The binder covered a mostly helical patch on a carrier domain-containing protein from Microbacteriaceae. On this surface, valines, an isoleucine and a tyrosine lay beside an exposed serine, with aspartates and arginines around them.

Target sequence: MPWWPPSDGATDPTTGRRERPPTTGKEHMSPSEALERARALAAAVVPDDLTDVGGDEDLRDYGLDSVRVIGLLTAVRDAGGAIEYADVVGGTTLEILAAALASAHPAHQEGE

The starting design was an 89-residue minibinder: KKKRRRRWRRGRIEKLKKILKKVAEKVKEEIDDEDSEIGKLADKAFELVNDDDEDDEDELDDLLFKILAELEKEHRDVFEEVKEEIKKI

Predicted starting complex, target first:
Amino acid sequence: MPWWPPSDGATDPTTGRRERPPTTGKEHMSPSEALERARALAAAVVPDDLTDVGGDEDLRDYGLDSVRVIGLLTAVRDAGGAIEYADVVGGTTLEILAAALASAHPAHQEGE
Amino acid sequence: KKKRRRRWRRGRIEKLKKILKKVAEKVKEEIDDEDSEIGKLADKAFELVNDDDEDDEDELDDLLFKILAELEKEHRDVFEEVKEEIKKI
Repeated sequence: MPWWPPSDGATDPTTGRRERPPTTGKEHMSPSEALERARALAAAVVPDDLTDVGGDEDLRDYGLDSVRVIGLLTAVRDAGGAIEYADVVGGTTLEILAAALASAHPAHQEGE
Repeated sequence: KKKRRRRWRRGRIEKLKKILKKVAEKVKEEIDDEDSEIGKLADKAFELVNDDDEDDEDELDDLLFKILAELEKEHRDVFEEVKEEIKKI
């Protein structure tokens, strides 16, 4: 009975992950999903449209400032991402935010 | 391009100075250490805030960023208080 841990639910036949169970219930994100999530979080705090902003562009060019970073990093952390001001000293980019979000969501979403 | 960063400068500069002043005041109240990195940053903040000719939004914002980063790293309790103070502005 090595599977008596609860989250070994073969829950979603379409998941190619085969990943055993998520332990926290947090959603798993692909790199592109993490980037789009980061874009959505950033779009809530900056005044400019981020639809066509590259993942390596400094969001300060789109209206991000130090105060808005407070709210942005809080939002990333609320979504489960581990991120600090030190992580964005060289510039705040969607790639950095996405990396924090992807690291926080190793669990497979289809397992709900 | 970079030129969008300058559009609302007058209002942003005044608000940024207000925020920077409040943050520096909180630092001095809670962290009485003039020789520390955060103490030096707070002193610089008062210098810039009191300079009526200071109009470099990027310099003010960079300083605020450095203060917030140092607070989060070394003075987490003050950082949380500062976040609440900024929300009031």

Every structure and outcome here came from computational prediction, with nothing measured at the bench. Each step mutated the parent sequence, meaning the best binder up to that point.

## Step 1: E72Y

Versus the parent sequence, the E72Y variant was predicted to be a far weaker binder. E72, on binder helix 3, had formed a salt bridge with target R77, rested against E84 and hydrogen-bonded to the backbone of Y85. The tyrosine still reached R77 and Y85, but gave up both the charge pairing and the backbone bond, which probably explained the loss.

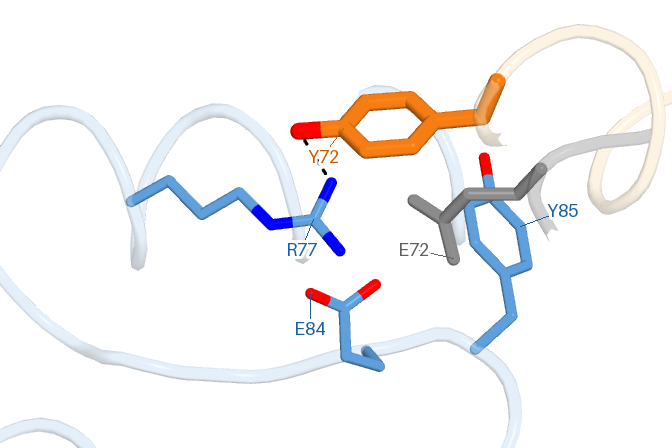
E72Y beside target R77, E84 and Y85, with the old side chain gray, the new one orange and target residues blue. Here and below, any dashes link polar atoms that lie close in one sampled model; some don't hold up in repeat predictions, and the text doesn't count them.

## Step 2: K2P+F65M

After K2P+F65M, the design was expected to bind about as before, so the parent stayed. In helix 3, F65 had lain against target S66, Y85, V88 and V89. Methionine added V69 but lost V88 and a backbone hydrogen bond to S66, plausibly an even trade. The loop mutation K2P removed only a glancing contact with target D61.

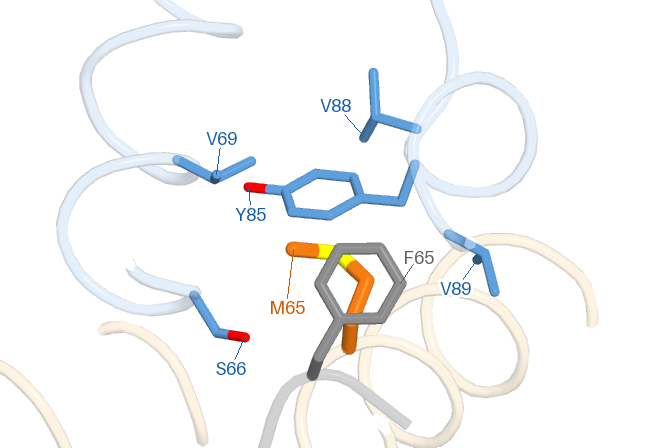
F65M among target S66, V69, Y85, V88 and V89.

## Step 3: R5Y

The loop mutation R5Y left predicted binding essentially unchanged and was not kept. The arginine had only brushed target D61, and the tyrosine settled against target G63 instead. Neither contact appeared to count for much.

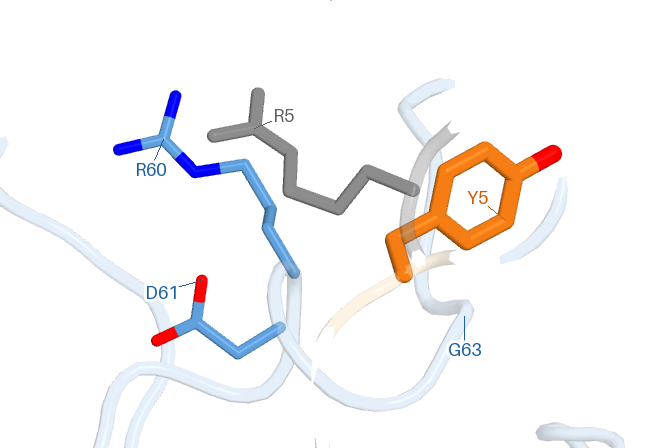
R5Y near target R60, D61 and G63.

## Step 4: K2Q+L64A+E72V

With K2Q+L64A+E72V, the modelled complex seemed far more loosely bound. The binder could not be placed reliably, so I had no new contacts to read. Valine could not reproduce the salt bridge from E72 to target R77, and alanine shortened a helix 3 side chain that had leaned on target S66. Both were plausible costs, though neither could be separated from the other or from K2Q.

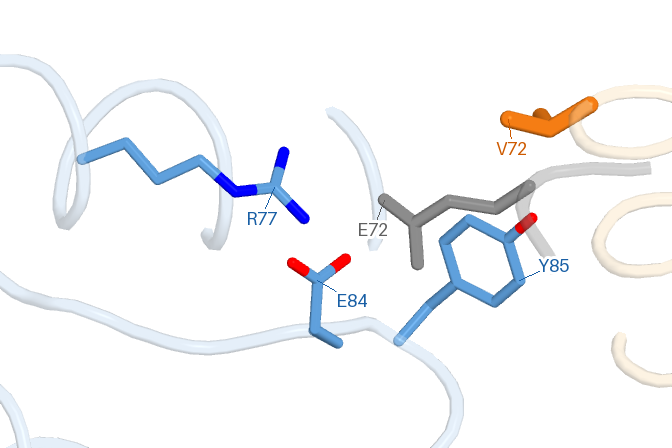
E72V with target R77, E84 and Y85.

## Step 5: K1S+R12E+K22L

The way I saw it, K1S+R12E+K22L was a gain for predicted binding, and it became the parent sequence. Position 1 in the opening loop and positions 12 and 22 in helix 1 made no consistent target contact before or after. A salt bridge did appear between binder R7 and target D48. Trimming positive charge from this very basic stretch may have helped, but the direct contacts did not explain the gain.

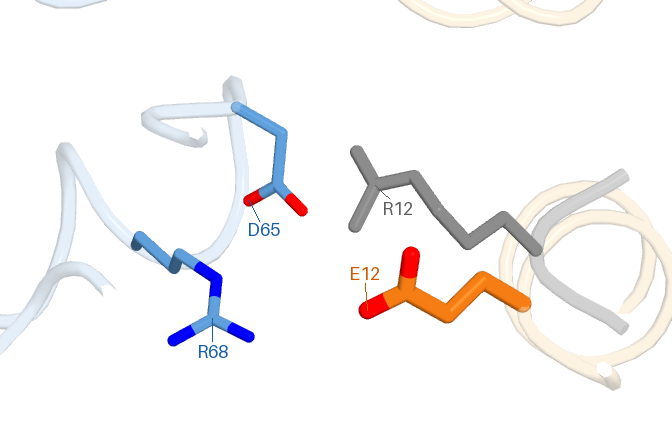
R12E with target D65 and R68.

## Step 6: K15R+I19S

Under K15R+I19S, interaction with the target was predicted to be favoured, and both helix 1 mutations were carried forward. K15 had made no lasting contact, whereas arginine paired with target D65 and lay against V67, despite the nearby positive charge of target R68. Serine gave up most of the contact I19 had made with V67, and the bridge from binder R7 to target D48 disappeared. I suspect the new ion pair outweighed those losses, but neither mutation was tested alone.

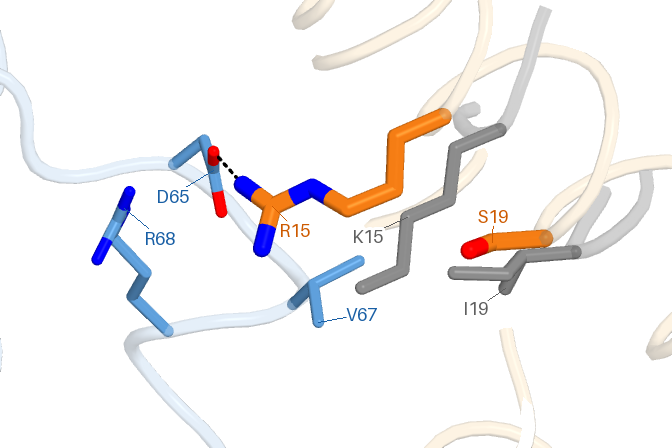
K15R+I19S facing target D65, V67 and R68.

## Step 7: L64W

Against this parent, L64W was computed to be much the weaker binder. The leucine had touched only target S66, while tryptophan also reached V67 and I70 and hydrogen-bonded to the S66 backbone. The binder shifted, however. Its D61 gained a salt bridge to target R60 but lost a backbone hydrogen bond to S66, and both its D61 and W8 came off target D65. The indole was probably too bulky for the original seating.

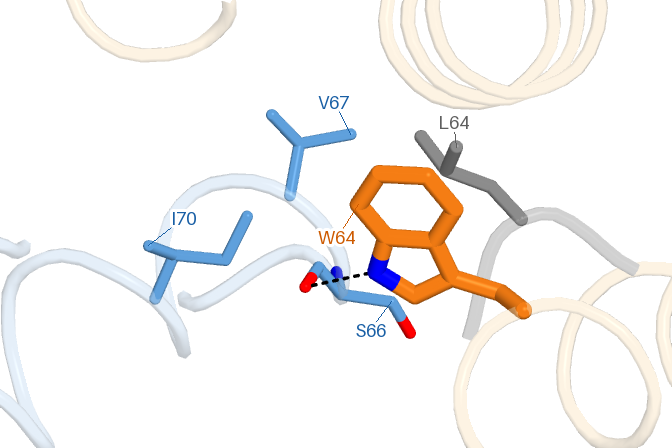
L64W beside target S66, V67 and I70.

## Step 8: R5Y+A69E

After R5Y+A69E, the design was predicted to bind far more loosely. Y5 found no stable partner. In helix 3, A69 had sat against target Y85, and glutamate kept that contact while extending to A86. Since R5Y alone had been neutral on an earlier parent, A69E was the likelier cause, perhaps because it pressed a carboxylate against a largely nonpolar surface.

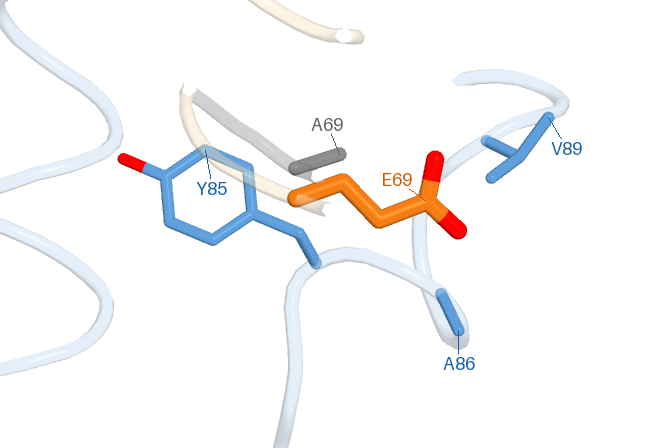
A69E near target Y85, A86 and V89.

## Step 9: E12R+E72I

Mutating two helical glutamates, E12R+E72I, greatly weakened computed binding and left no trustworthy arrangement of the complex. E12 had only grazed target R68, although an arginine there might have repelled it. E72 had held target R77 and the Y85 backbone through polar bonds that an isoleucine side chain cannot make. That fitted the earlier losses at position 72, without clearing E12R.

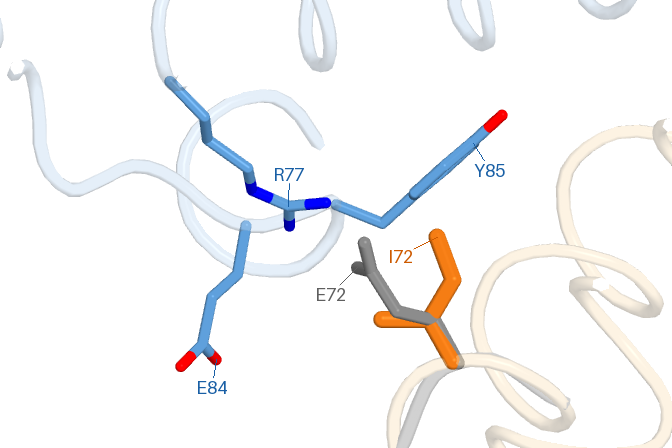
E72I, with the variant laid onto the earlier design's pose, beside target R77, E84 and Y85.

## Step 10: R4V+S19M

With R4V+S19M, the predicted complex seemed much less tightly bound. R4 had no regular contact in this parent's loop, and valine merely skimmed target D61. Methionine restored packing between position 19 and target V67, yet binder R15 lost its salt bridge to D65. A larger residue at 19 may have crowded R15, one helical turn away, though R4V could also have contributed.

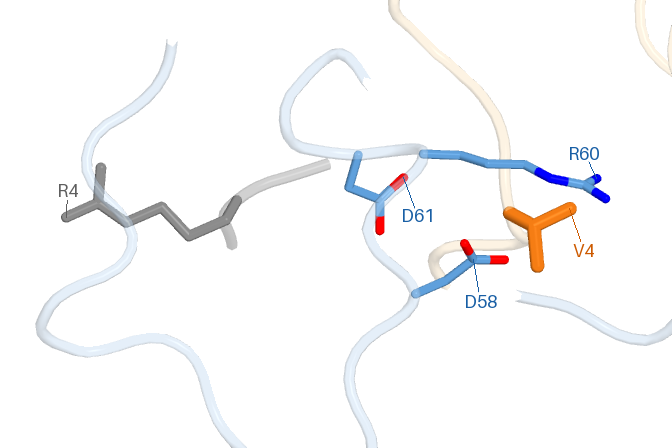
R4V, with the old binder laid onto the new pose, near target D58, R60 and D61.

## Step 11: F65M

As I read it, F65M alone was a gain for modelled binding, and it entered the parent sequence. Methionine gave up the ring's contact with target Y85 but added packing against S66 and V69, while keeping V88, V89 and the backbone hydrogen bond to S66. Binder R6 also gained a hydrogen bond to the target R60 backbone. In step 2, alongside K2P on the starting design, methionine had lost V88 and the S66 bond, so the value of its flexible chain apparently depended on context.

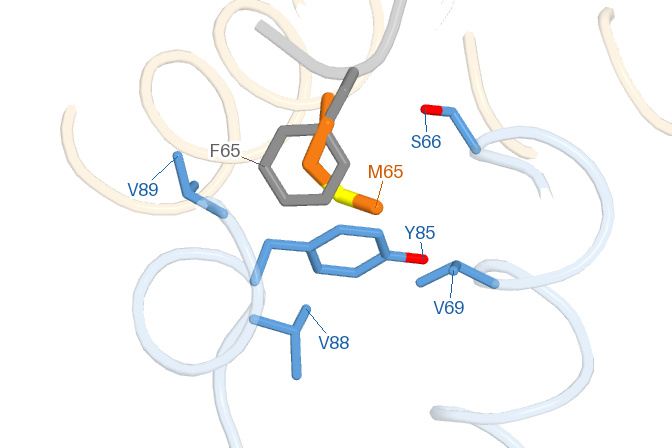
F65M with target S66, V69, Y85, V88 and V89.

## Step 12: R6N+D61E+L64M

Under R6N+D61E+L64M, the interaction was expected to be strongly disfavoured. Binder D61, in helix 3, had hydrogen-bonded to both the side chain and backbone of target S66. Glutamate, with the same charge but an extra methylene, made none of those bonds. N6 lost the arginine's hold on the target backbone at R60 and G63. M64 still touched S66, but neighbouring M65 lost its backbone bond there. The damaged hydrogen bonding was the probable cause, with no single mutation isolated.

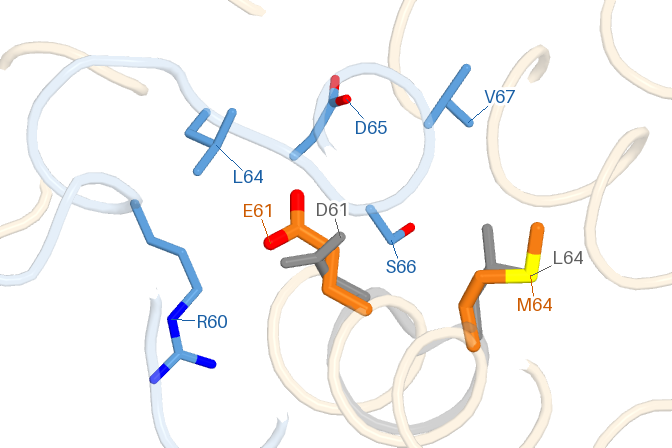
D61E+L64M beside target R60, L64, D65, S66 and V67.

## Step 13: R6Y+I86Y

Compared with the parent sequence, R6Y+I86Y was predicted to be the weaker binder. Y6 exchanged the arginine's hydrogen bonds for packing against target P47, Y62 and G63 and a main-chain bond to target D61. In helix 4, Y86 covered target V67 and I70 as isoleucine had. New salt bridges formed elsewhere, but binder R15 lost its bridge to target D65, and the gains apparently did not compensate.

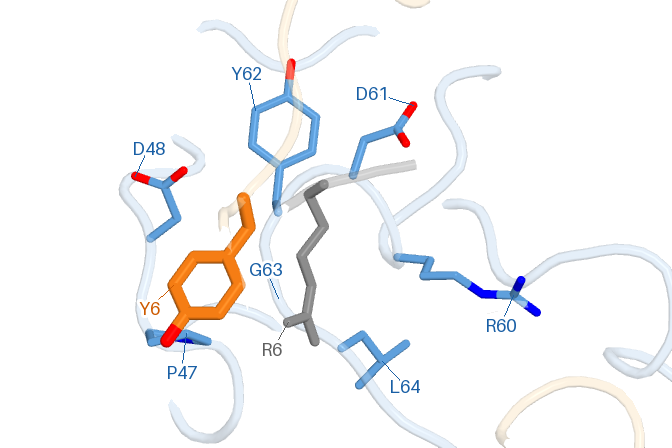
R6Y with target P47, D48 and the stretch from R60 to L64.

## Step 14: E12W+D61L+K83T

After E12W+D61L+K83T, modelled binding was far looser. Leucine at binder position 61 lay against target R60 and made no bonds to S66. W12 lost the salt bridge that E12 had by now formed with target R68, while T83, in helix 4, still touched target I70. The binder moved to a different seating, as one might expect after losing polar anchors, though the three effects could not be told apart.

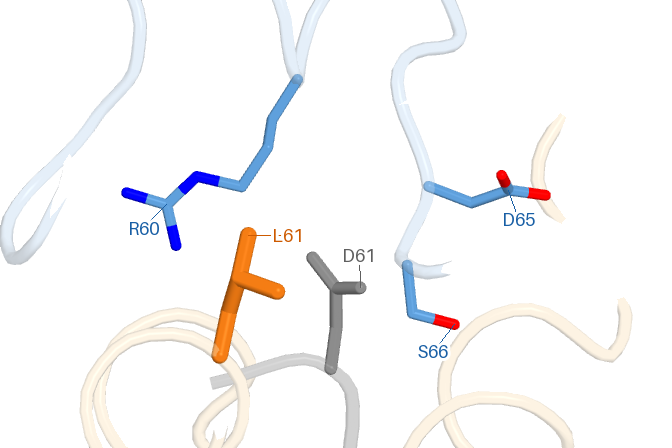
D61L near target R60, D65 and S66.

## Step 15: K87M

The helix 4 mutation K87M left computed binding about where it was and was not adopted. The lysine had made no persistent contact, and methionine reached target I70. Binder L68, K83 and I86 already touched that residue, so further cover may have added little.

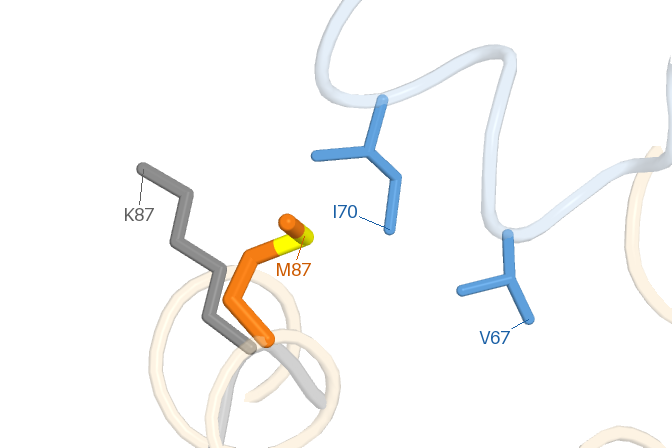
K87M beside target V67 and I70.

## Step 16: D52P+K83V

With D52P+K83V, the complex was predicted to be far more loosely bound. Valine kept the lysine's contact with target I70 and removed a positive charge near target R77, which looked harmless. Loop position 52 had no regular target contact either way. Elsewhere, binder M65 lost its backbone bond to target S66, and R5 came off target R60. Proline may have distorted the loop, or valine unsettled helix 4, but the contacts did not settle the cause.

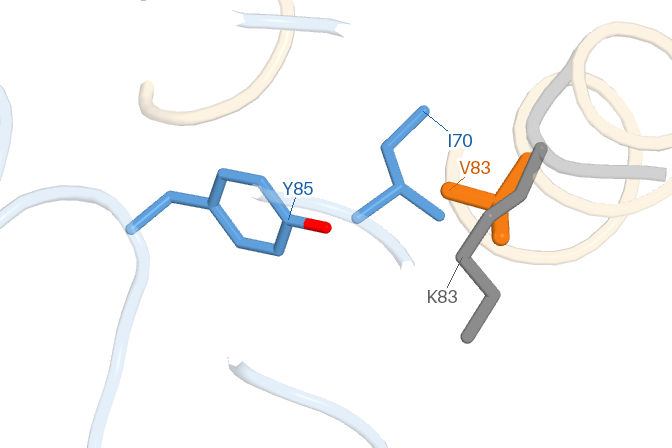
K83V with target I70 and Y85.

## The resulting design

The best design came from step 11 and carried K1S+R12E+K15R+I19S+K22L+F65M. It was predicted to bind far better than the start, with a confidently modelled interface.

Final sequence: SKKRRRRWRRGEIERLKKSLKLVAEKVKEEIDDEDSEIGKLADKAFELVNDDDEDDEDELDDLLMKILAELEKEHRDVFEEVKEEIKKI

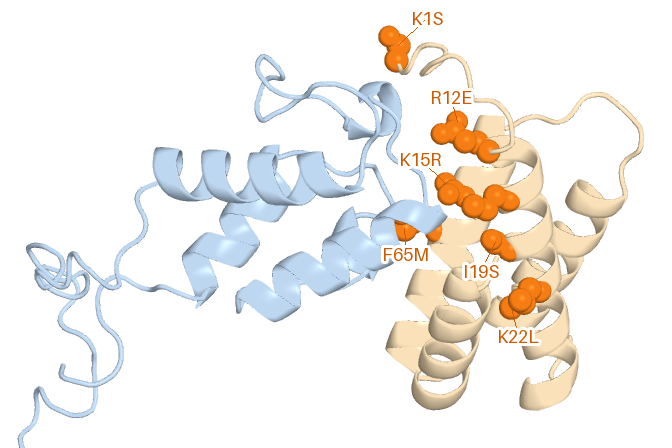
The whole final complex, with the target pale blue, the binder pale orange and side chains that differ from the start as orange spheres.

## What this target wanted

The predictions favoured a helix 3 with an acidic anchor on either side of a nonpolar middle. Aspartate at binder position 61 hydrogen-bonded to target S66, and glutamate at 72 engaged target R77 and the Y85 backbone. Every variant replacing either fared far worse, although only E72Y was tested alone. Between them, the models favoured leucine over tryptophan at 64, methionine at 65 in the later background, and probably a small residue at 69. Binder L68, F79, K83 and I86 completed the cover over target V67, I70 and Y85.

Around this core, the favoured design had arginine at 15 paired with target D65, a small serine at 19, glutamate at 12 facing target R68, and arginine at 6 bonded to the target backbone. The evidence for these came from combined mutations. The predictions argued against great bulk at 64, probably against an acid at 69, and above all against adding packing at the expense of the hydrogen bonds and salt bridges to target D65, S66 and R77.